Engineer: The target is an alpha amylase C-terminal domain-containing protein from Blautia: MYAFLRKSDKEEILTVLNFDSIDLHNYEIQLPKHKHAVLLLDSNSKLFGGPGTNHYTFKNGSLELQIGHFSGQYFLLK

The starting nanobody, numbered sequentially, is: EVQLQASGGGLVQPGGSLRLSCAASGITLSTYQTSWYRQAPGKQREVVATIFNKDLITYQDSVEGRFTISRDMAKNTVYLQMNSLKPEDTAVYFCNARSLGRRLLDYWGQGTQVTVSS

Structure prediction before any mutation:
Amino acid sequence: MYAFLRKSDKEEILTVLNFDSIDLHNYEIQLPKHKHAVLLLDSNSKLFGGPGTNHYTFKNGSLELQIGHFSGQYFLLK
Amino acid sequence: EVQLQASGGGLVQPGGSLRLSCAASGITLSTYQTSWYRQAPGKQREVVATIFNKDLITYQDSVEGRFTISRDMAKNTVYLQMNSLKPEDTAVYFCNARSLGRRLLDYWGQGTQVTVSS
């Protein structure tokens, strides 16, 4: 797993990359500065020929996500 | 066996500094997300600072600019440099290591008390 944050004047975008050959479920990333996360893009979405967009939750500074093998996700953080 | 040994807590006056250390054995920290948490009396444990990887280091708003999380890979140790300490920083501080991208492996150190009081 690899992740990084891109900041602009108006937005912070989190990129999450799963380079493993296994799907990850219930994976948590600690983001204590933010209160909300919005999934903008999932490489597993049907738009890209995948099985479907994965689920996530964001509570108490913790992003809990599901991410497919060899996949990426983009989140808008607020 | 895996152990995270936290140390460096103590009593300090407001505006003072402390450096917490968490030495790891049984794992190599470079393959883990590492965090410092704190828990004040009667409150839930909260994340203070996290190194997910070198390009994702995050802080709680209340400590950003005052606290710095870092790692020394040669010593397999994660640190929390705490500057400009305030009474509201008083808590037991815990280090945590969580696996990156595998089964959920989650290790906790024992706490170290930080008390900020005049």

Analyst: All structures and effects on binding are computed estimates, untested by experiment.

Engineer: Binder Gln33, in CDR1, hydrogen-bonds to the backbone of target Glu28 and Gln30. Is Q33L predicted to improve binding over the starting template?

Analyst: No, predicted binding declines sharply, and no reliable pose emerges. Leucine's side chain cannot form those hydrogen bonds, which probably explains the loss.

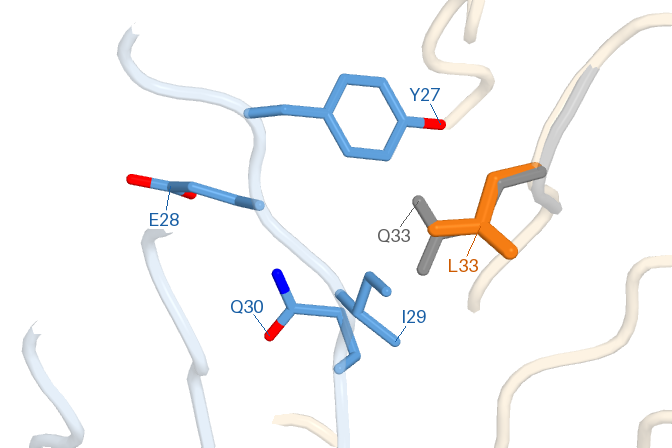
Q33L overlaid on the earlier pose, with the old side chain gray, the new one orange and target Tyr27 to Gln30 blue. Throughout, dashed lines are the polar contacts of just the one model drawn; the text follows the consensus of the predictions, so the two can differ.

Engineer: Q33R replaces the same glutamine, while L100Q changes a CDR3 leucine that grazes target Met1 and Tyr27. Which describes the prediction, a stronger binder or a weaker one?

Analyst: A weaker one, with no dependable pose. Arginine may be too long for glutamine's backbone bonds, though either mutation could be responsible.

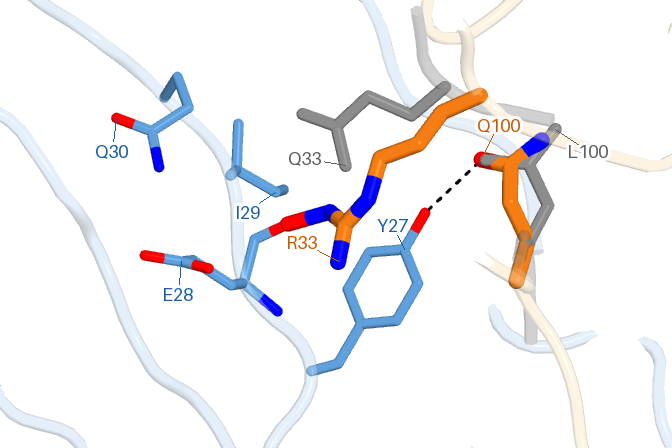
Q33R and L100Q, with target Tyr27 to Gln30.

Engineer: T34V changes a residue without steady target contact, and F52L a CDR2 ring lying against target Met1, Tyr2, Ala3, Tyr27 and Ile29. Is this mutant modeled as stronger or weaker?

Analyst: Stronger, and it becomes the template. Val34 makes no steady contact either, and Leu52 only brushes target Ala3. However, binder Gln33 now rests against target Ile29 and Gln30, and binder Thr50 replaces Thr58 in bonding to the Gln30 backbone. The smaller leucine may let its neighbors settle, but neither mutation is isolated.

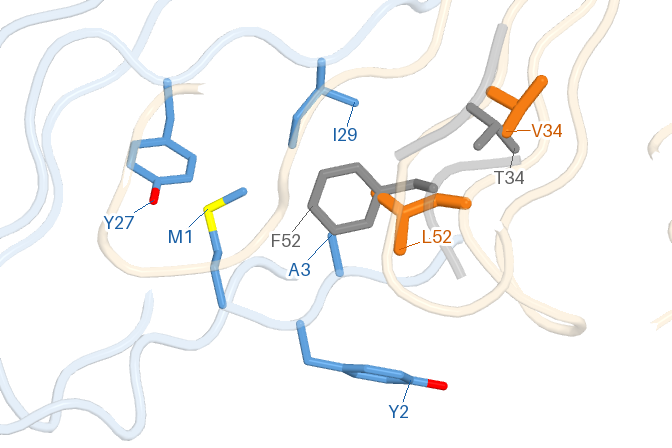
F52L and T34V, with target Met1, Tyr2, Ala3, Tyr27 and Ile29.

Engineer: S35R and S99D replace serines that lightly touch target Gln30 and Tyr27, respectively. Does predicted binding improve on the template?

Analyst: No, it falls steeply. Arg35 forms a salt bridge with target Glu28, while Asp99 finds no steady partner. Binder Gln33 loses both bonds to the target backbone, suggesting that arginine crowds out something more valuable than it adds.

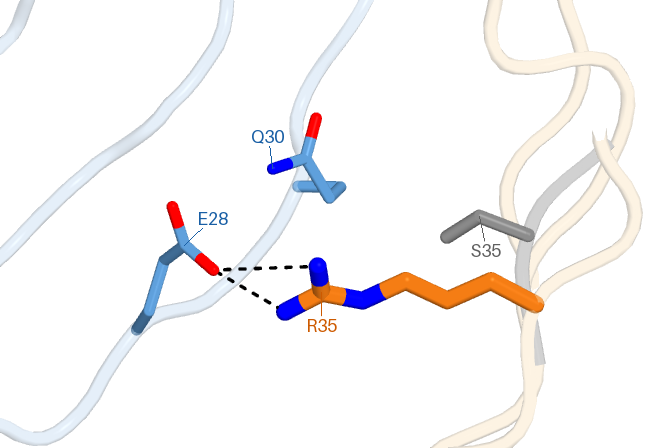
S35R, with target Glu28 and Gln30.

Engineer: In CDR3, Arg98 salt-bridges target Glu28, and Leu100 shares a backbone hydrogen bond with target Met1. Should we expect a stronger or weaker binder from R98K with L100M?

Analyst: A stronger one, and both mutations join the template. Lys98 keeps the bridge and also contacts target Gln30. Met100 keeps the backbone bond and adds packing against target Met1, while binder Arg103 gains a backbone bond to target Tyr27. The unbranched replacements may fit more easily, though their contributions cannot be separated.

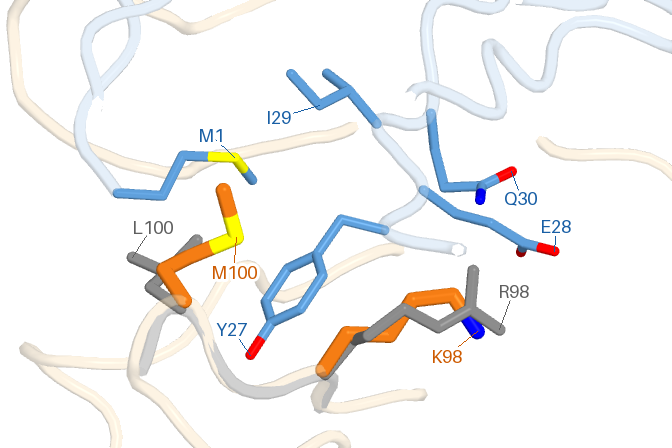
R98K and L100M, with target Met1 and Tyr27 to Gln30.

Engineer: Binder Leu52 brushes target Ala3, and the binder's Gly101 backbone bonds to target Tyr27. Is the L52V, G101D mutant predicted to be stronger or weaker?

Analyst: Neither, it is about on par, so the template stays. Val52 still brushes Ala3, and Asp101 grazes target Leu24. Tyr27 loses its bonds to binder residues 101 to 103, but gains one from binder Ser99 and packing from Met100, which may compensate.

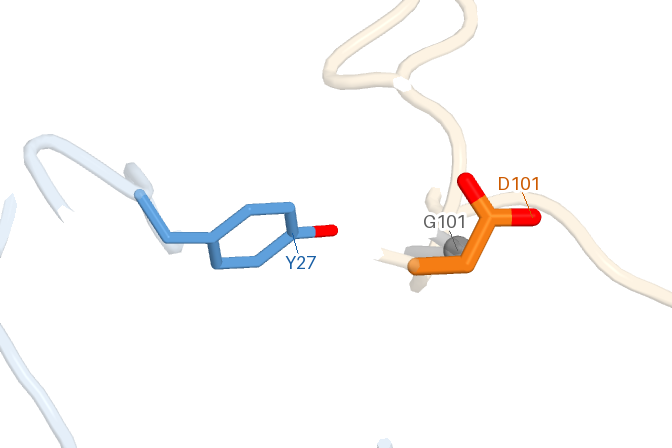
G101D, with target Tyr27.

Engineer: Binder Gln33 bonds to the backbone on either side of target Ile29 and rests against that residue. Does Q33E improve modeled binding?

Analyst: No, it declines greatly. Glu33 keeps the contact with target Ile29 and the bond to Gln30, but loses the bond to Glu28. Glutamine's amide both donates and accepts hydrogen bonds, whereas charged glutamate only accepts, so the missing donor is the likely cause.

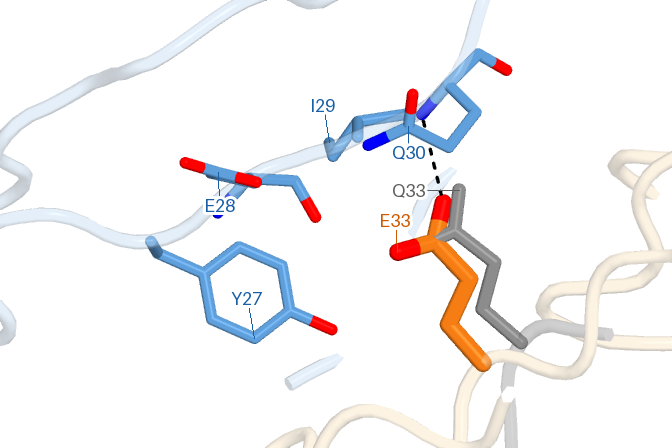
Q33E, with target Tyr27 to Gln30.

Engineer: Q33N shortens that glutamine, and T58F replaces a CDR2 threonine lying against target Leu31 and Pro32. Is the prediction a stronger binder or a weaker one?

Analyst: A much weaker one. Asn33 bonds to target Tyr27 instead, apparently too short to reach the original backbone partners. Phe58 adds contacts with target Leu5 and His34, but binder Thr50 and Asp55 lose their bonds to the target backbone.

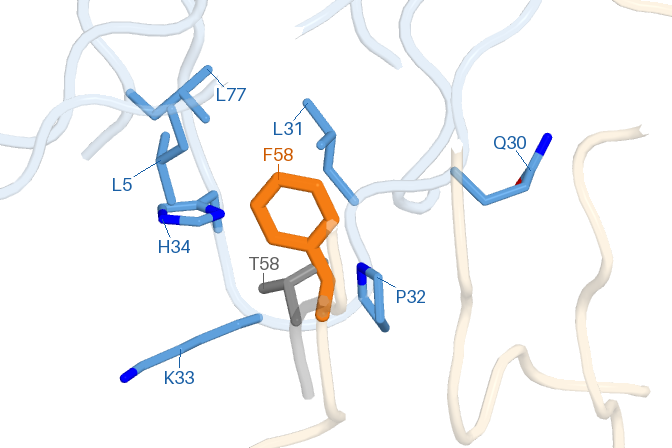
T58F, with target Leu5, Leu31, Pro32 and His34.

Engineer: Binder Asn53 touches target Tyr2 and bonds to the Ala3 backbone, while binder Leu104 lies against target Asn26 and Tyr27. With N53D and L104I, is computed binding stronger or weaker?

Analyst: Weaker. Asp53 only skims Tyr2 and Ala3, and Ile104 retains just Asn26. Binder Arg102 and Arg103 also lose their bonds to Tyr27. Removing the amide donor or branching the side chain near the CDR3 backbone could each contribute.

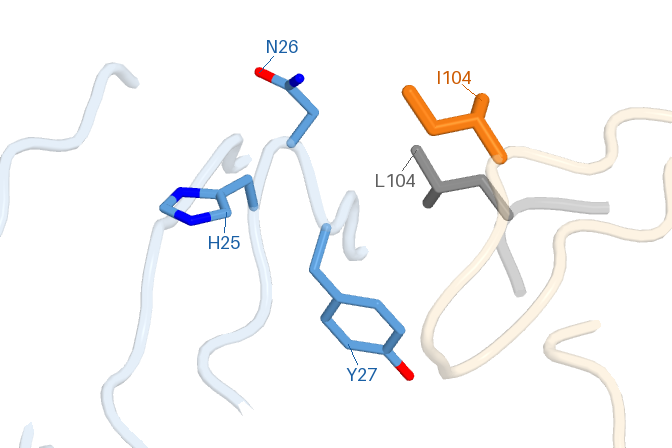
L104I, with target His25, Asn26 and Tyr27.

Engineer: Binder Ser35 contacts target Gln30. Binder Arg102 salt-bridges target Asp20, bonds to Ser21 and Tyr27, and leans on Ile22. Do S35Q and R102W improve predicted binding?

Analyst: No, it drops sharply. Gln35 still meets Gln30, but Trp102 keeps only Ile22, and several CDR3 backbone bonds disappear. A neutral aromatic ring probably suits this acidic, polar target loop poorly, although S35Q may share the blame.

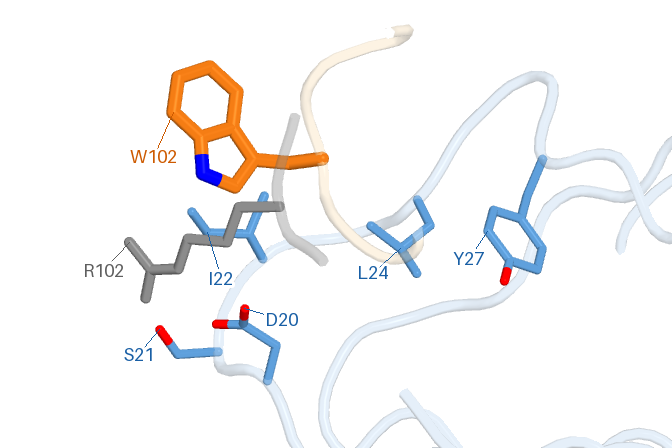
R102W, with target Asp20, Ser21, Ile22 and Tyr27.

Engineer: Q33N again changes the backbone-binding glutamine, now alongside L56E, at a CDR2 leucine touching target Ala3, Phe4 and Leu5. Do the models favor a stronger binder or a weaker one?

Analyst: A far weaker one. Asn33 hardly reaches target Ile29, Glu56 retains Phe4 and Leu5, and binder Asn53 lets go of target Tyr2 and Ala3. Losing the glutamine could be enough to explain this, so the effect of L56E is unclear.

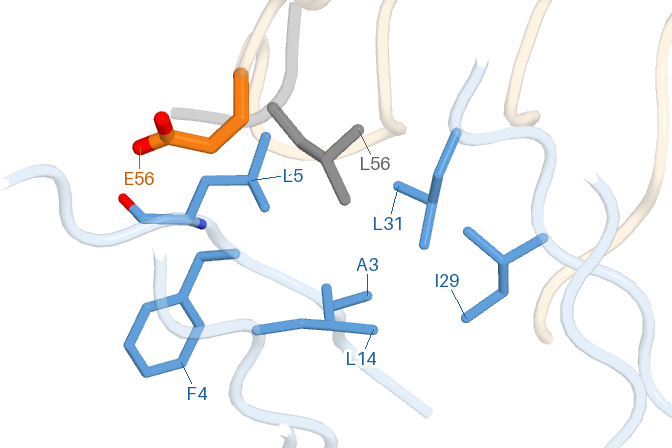
L56E, with target Ala3, Phe4 and Leu5.

Engineer: Binder Leu52 grazes target Ala3, and binder Asp55 pairs backbone to backbone with target Leu5. Is the L52Y, D55G mutant expected to bind more strongly or more weakly?

Analyst: Far more weakly, and there is no trustworthy pose to explain why. Tyrosine might crowd the interface, or glycine might loosen CDR2.

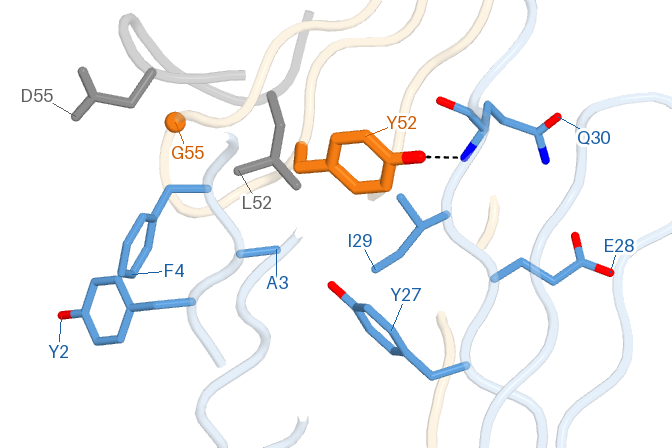
L52Y and D55G, with target Tyr2 to Phe4 and Tyr27 to Gln30.

Engineer: T58M changes the threonine against target Leu31 and Pro32, and G101W the glycine bonded to target Tyr27. Does computed binding improve?

Analyst: No, it declines heavily. Met58 keeps both contacts, but binder Thr50 and Asp55 lose their bonds to the target backbone. Trp101 gives up Tyr27 and merely skims target Leu24. Extra bulk at either site may displace the loops.

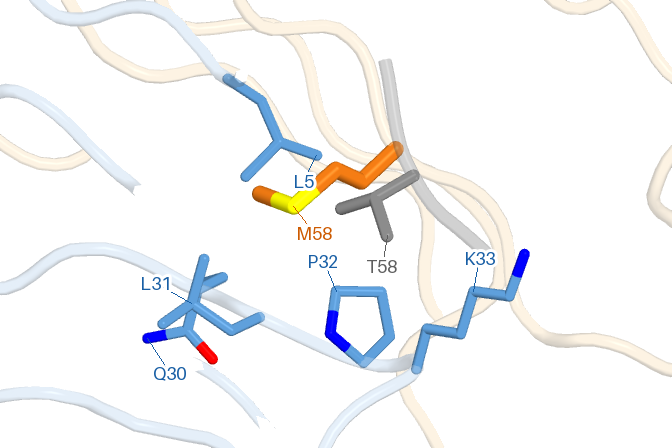
T58M, with target Leu5, Leu31 and Pro32.

Engineer: What about T58F alone, at that same contact with target Leu31 and Pro32: a stronger or a weaker predicted binder?

Analyst: A much weaker one. Phe58 again reaches target Leu5 and His34, but binder Asp55 and Leu56 both lose their hold on Leu5. The ring is therefore unfavorable by itself, probably because it gains contacts at its neighbors' expense.

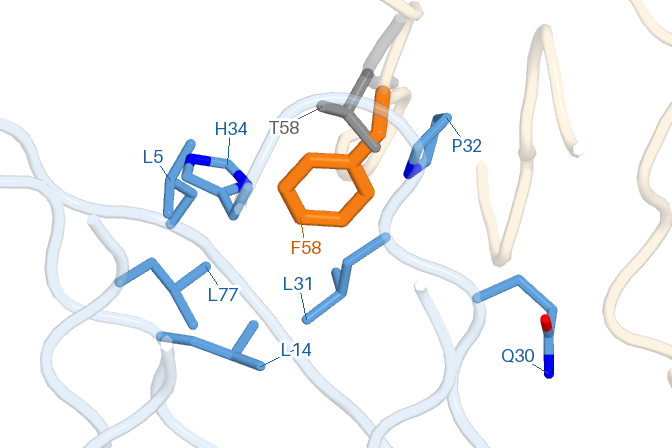
T58F, with target Leu5, Leu14, Leu31, Pro32 and His34.

Engineer: L56S replaces the leucine lying along target Ala3, Phe4 and Leu5. Is modeled binding stronger or weaker than the template's?

Analyst: Stronger, and this mutant becomes the template. Ser56 still touches Phe4 and Leu5 and hydrogen-bonds to the Leu5 backbone, which binder Asp55 releases. Binder Asn53 gains a bond to the target Met1 backbone, and binder Lys54 meets target Tyr2. A small polar residue seems to help CDR2 settle along this strand.

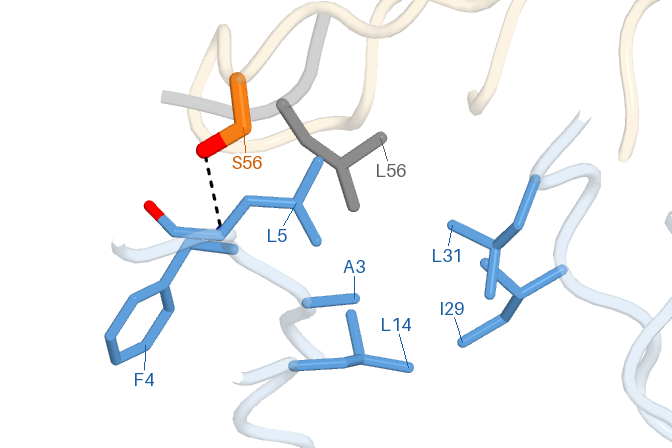
L56S, with target Ala3, Phe4 and Leu5.

Engineer: S35D changes the serine against target Gln30, and S56I the one now bonded to target Leu5. Is predicted binding improved?

Analyst: No, it is greatly reduced, and the pose is uncertain. Isoleucine lacks serine's hydroxyl, and aspartate may be repelled by target Glu28, but both explanations are conjecture.

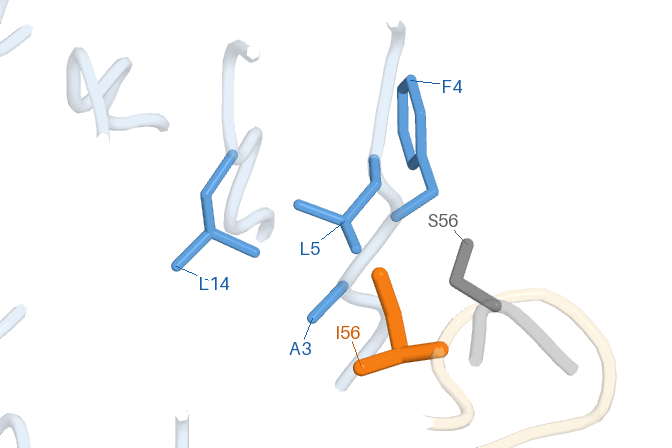
S56I, with target Ala3, Phe4, Leu5 and Leu14.

Engineer: Binder Thr50 touches target Gln30 and bonds to its backbone, while binder Arg102 holds target Asp20, Ser21, Ile22 and Tyr27. Should T50S with R102G give a stronger binder or a weaker one?

Analyst: A far weaker one is predicted. Ser50 preserves threonine's contacts, whereas Gly102 only grazes target Asp20 and Leu24, and its two neighbors lose their bonds to Tyr27. That points to the missing arginine, without isolating it.

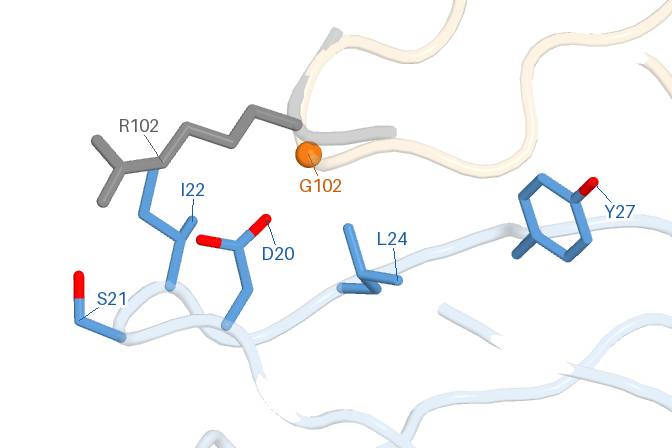
R102G, with target Asp20, Ser21, Ile22, Leu24 and Tyr27.

Engineer: V34T reverts a residue with no steady target contact, and M100G replaces the methionine that packs against and backbone-bonds to target Met1. Is computed binding stronger or weaker?

Analyst: Much weaker. Thr34 makes no steady contact, Gly100 loses the bond to target Met1, and binder residues 101 to 103 lose theirs to target Tyr27. Glycine may leave CDR3 too flexible, though V34T could also act indirectly.

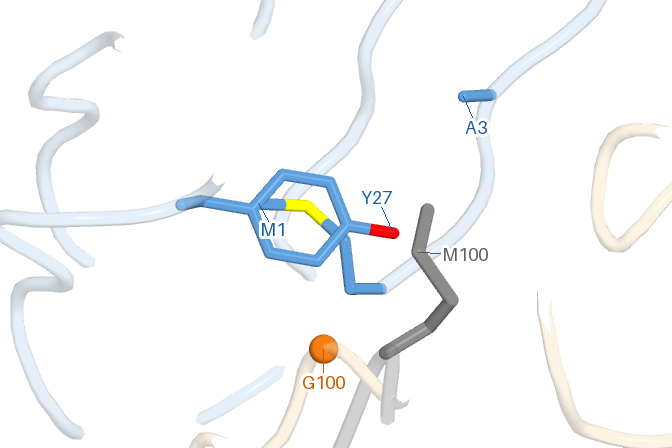
M100G, with target Met1, Ala3 and Tyr27.

Engineer: Which design comes out best overall?

Analyst: The template carrying T34V, F52L, L56S, R98K and L100M. It is predicted to bind far better than the start, with a confidently modeled interface: EVQLQASGGGLVQPGGSLRLSCAASGITLSTYQVSWYRQAPGKQREVVATILNKDSITYQDSVEGRFTISRDMAKNTVYLQMNSLKPEDTAVYFCNAKSMGRRLLDYWGQGTQVTVSS

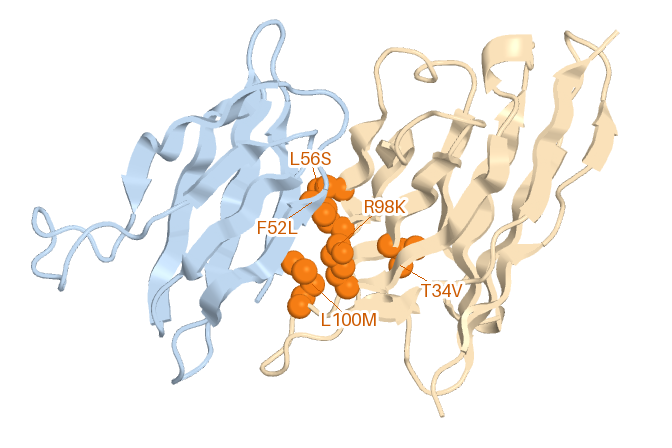
The final complex, with the target pale blue, the binder pale orange and side chains that differ from the start as orange spheres.

Engineer: What does this target want from a binder?

Analyst: The predictions favor hydrogen bonds to the backbone of its strands. The clearest preference is binder Gln33, whose length and amide suit target Glu28 and Gln30; every mutant replacing it fares worse. In CDR2, the small polar residues Thr50, Asn53 and Ser56 add bonds to the target backbone at Gln30, Met1, Ala3 and Leu5. A modest aliphatic side chain appears to suit binder position 52.

Around these, the favored design matches charges. Binder Lys98 meets target Glu28, binder Arg102 meets target Asp20, and framework Asp61 and Glu64 meet target Lys33, though those two are never varied. Binder Met100 rests on target Met1, and the CDR3 backbone that follows holds target Tyr27.

The predictions argue against bulk at binder position 58. Less certainly, because the mutations come in pairs, they also disfavor larger or charged residues at 35, aromatics at 52, aspartate at 53, glycine at 100 and losing the arginine at 102. An added contact or salt bridge seems a poor trade when it costs hydrogen bonds to the target's backbone.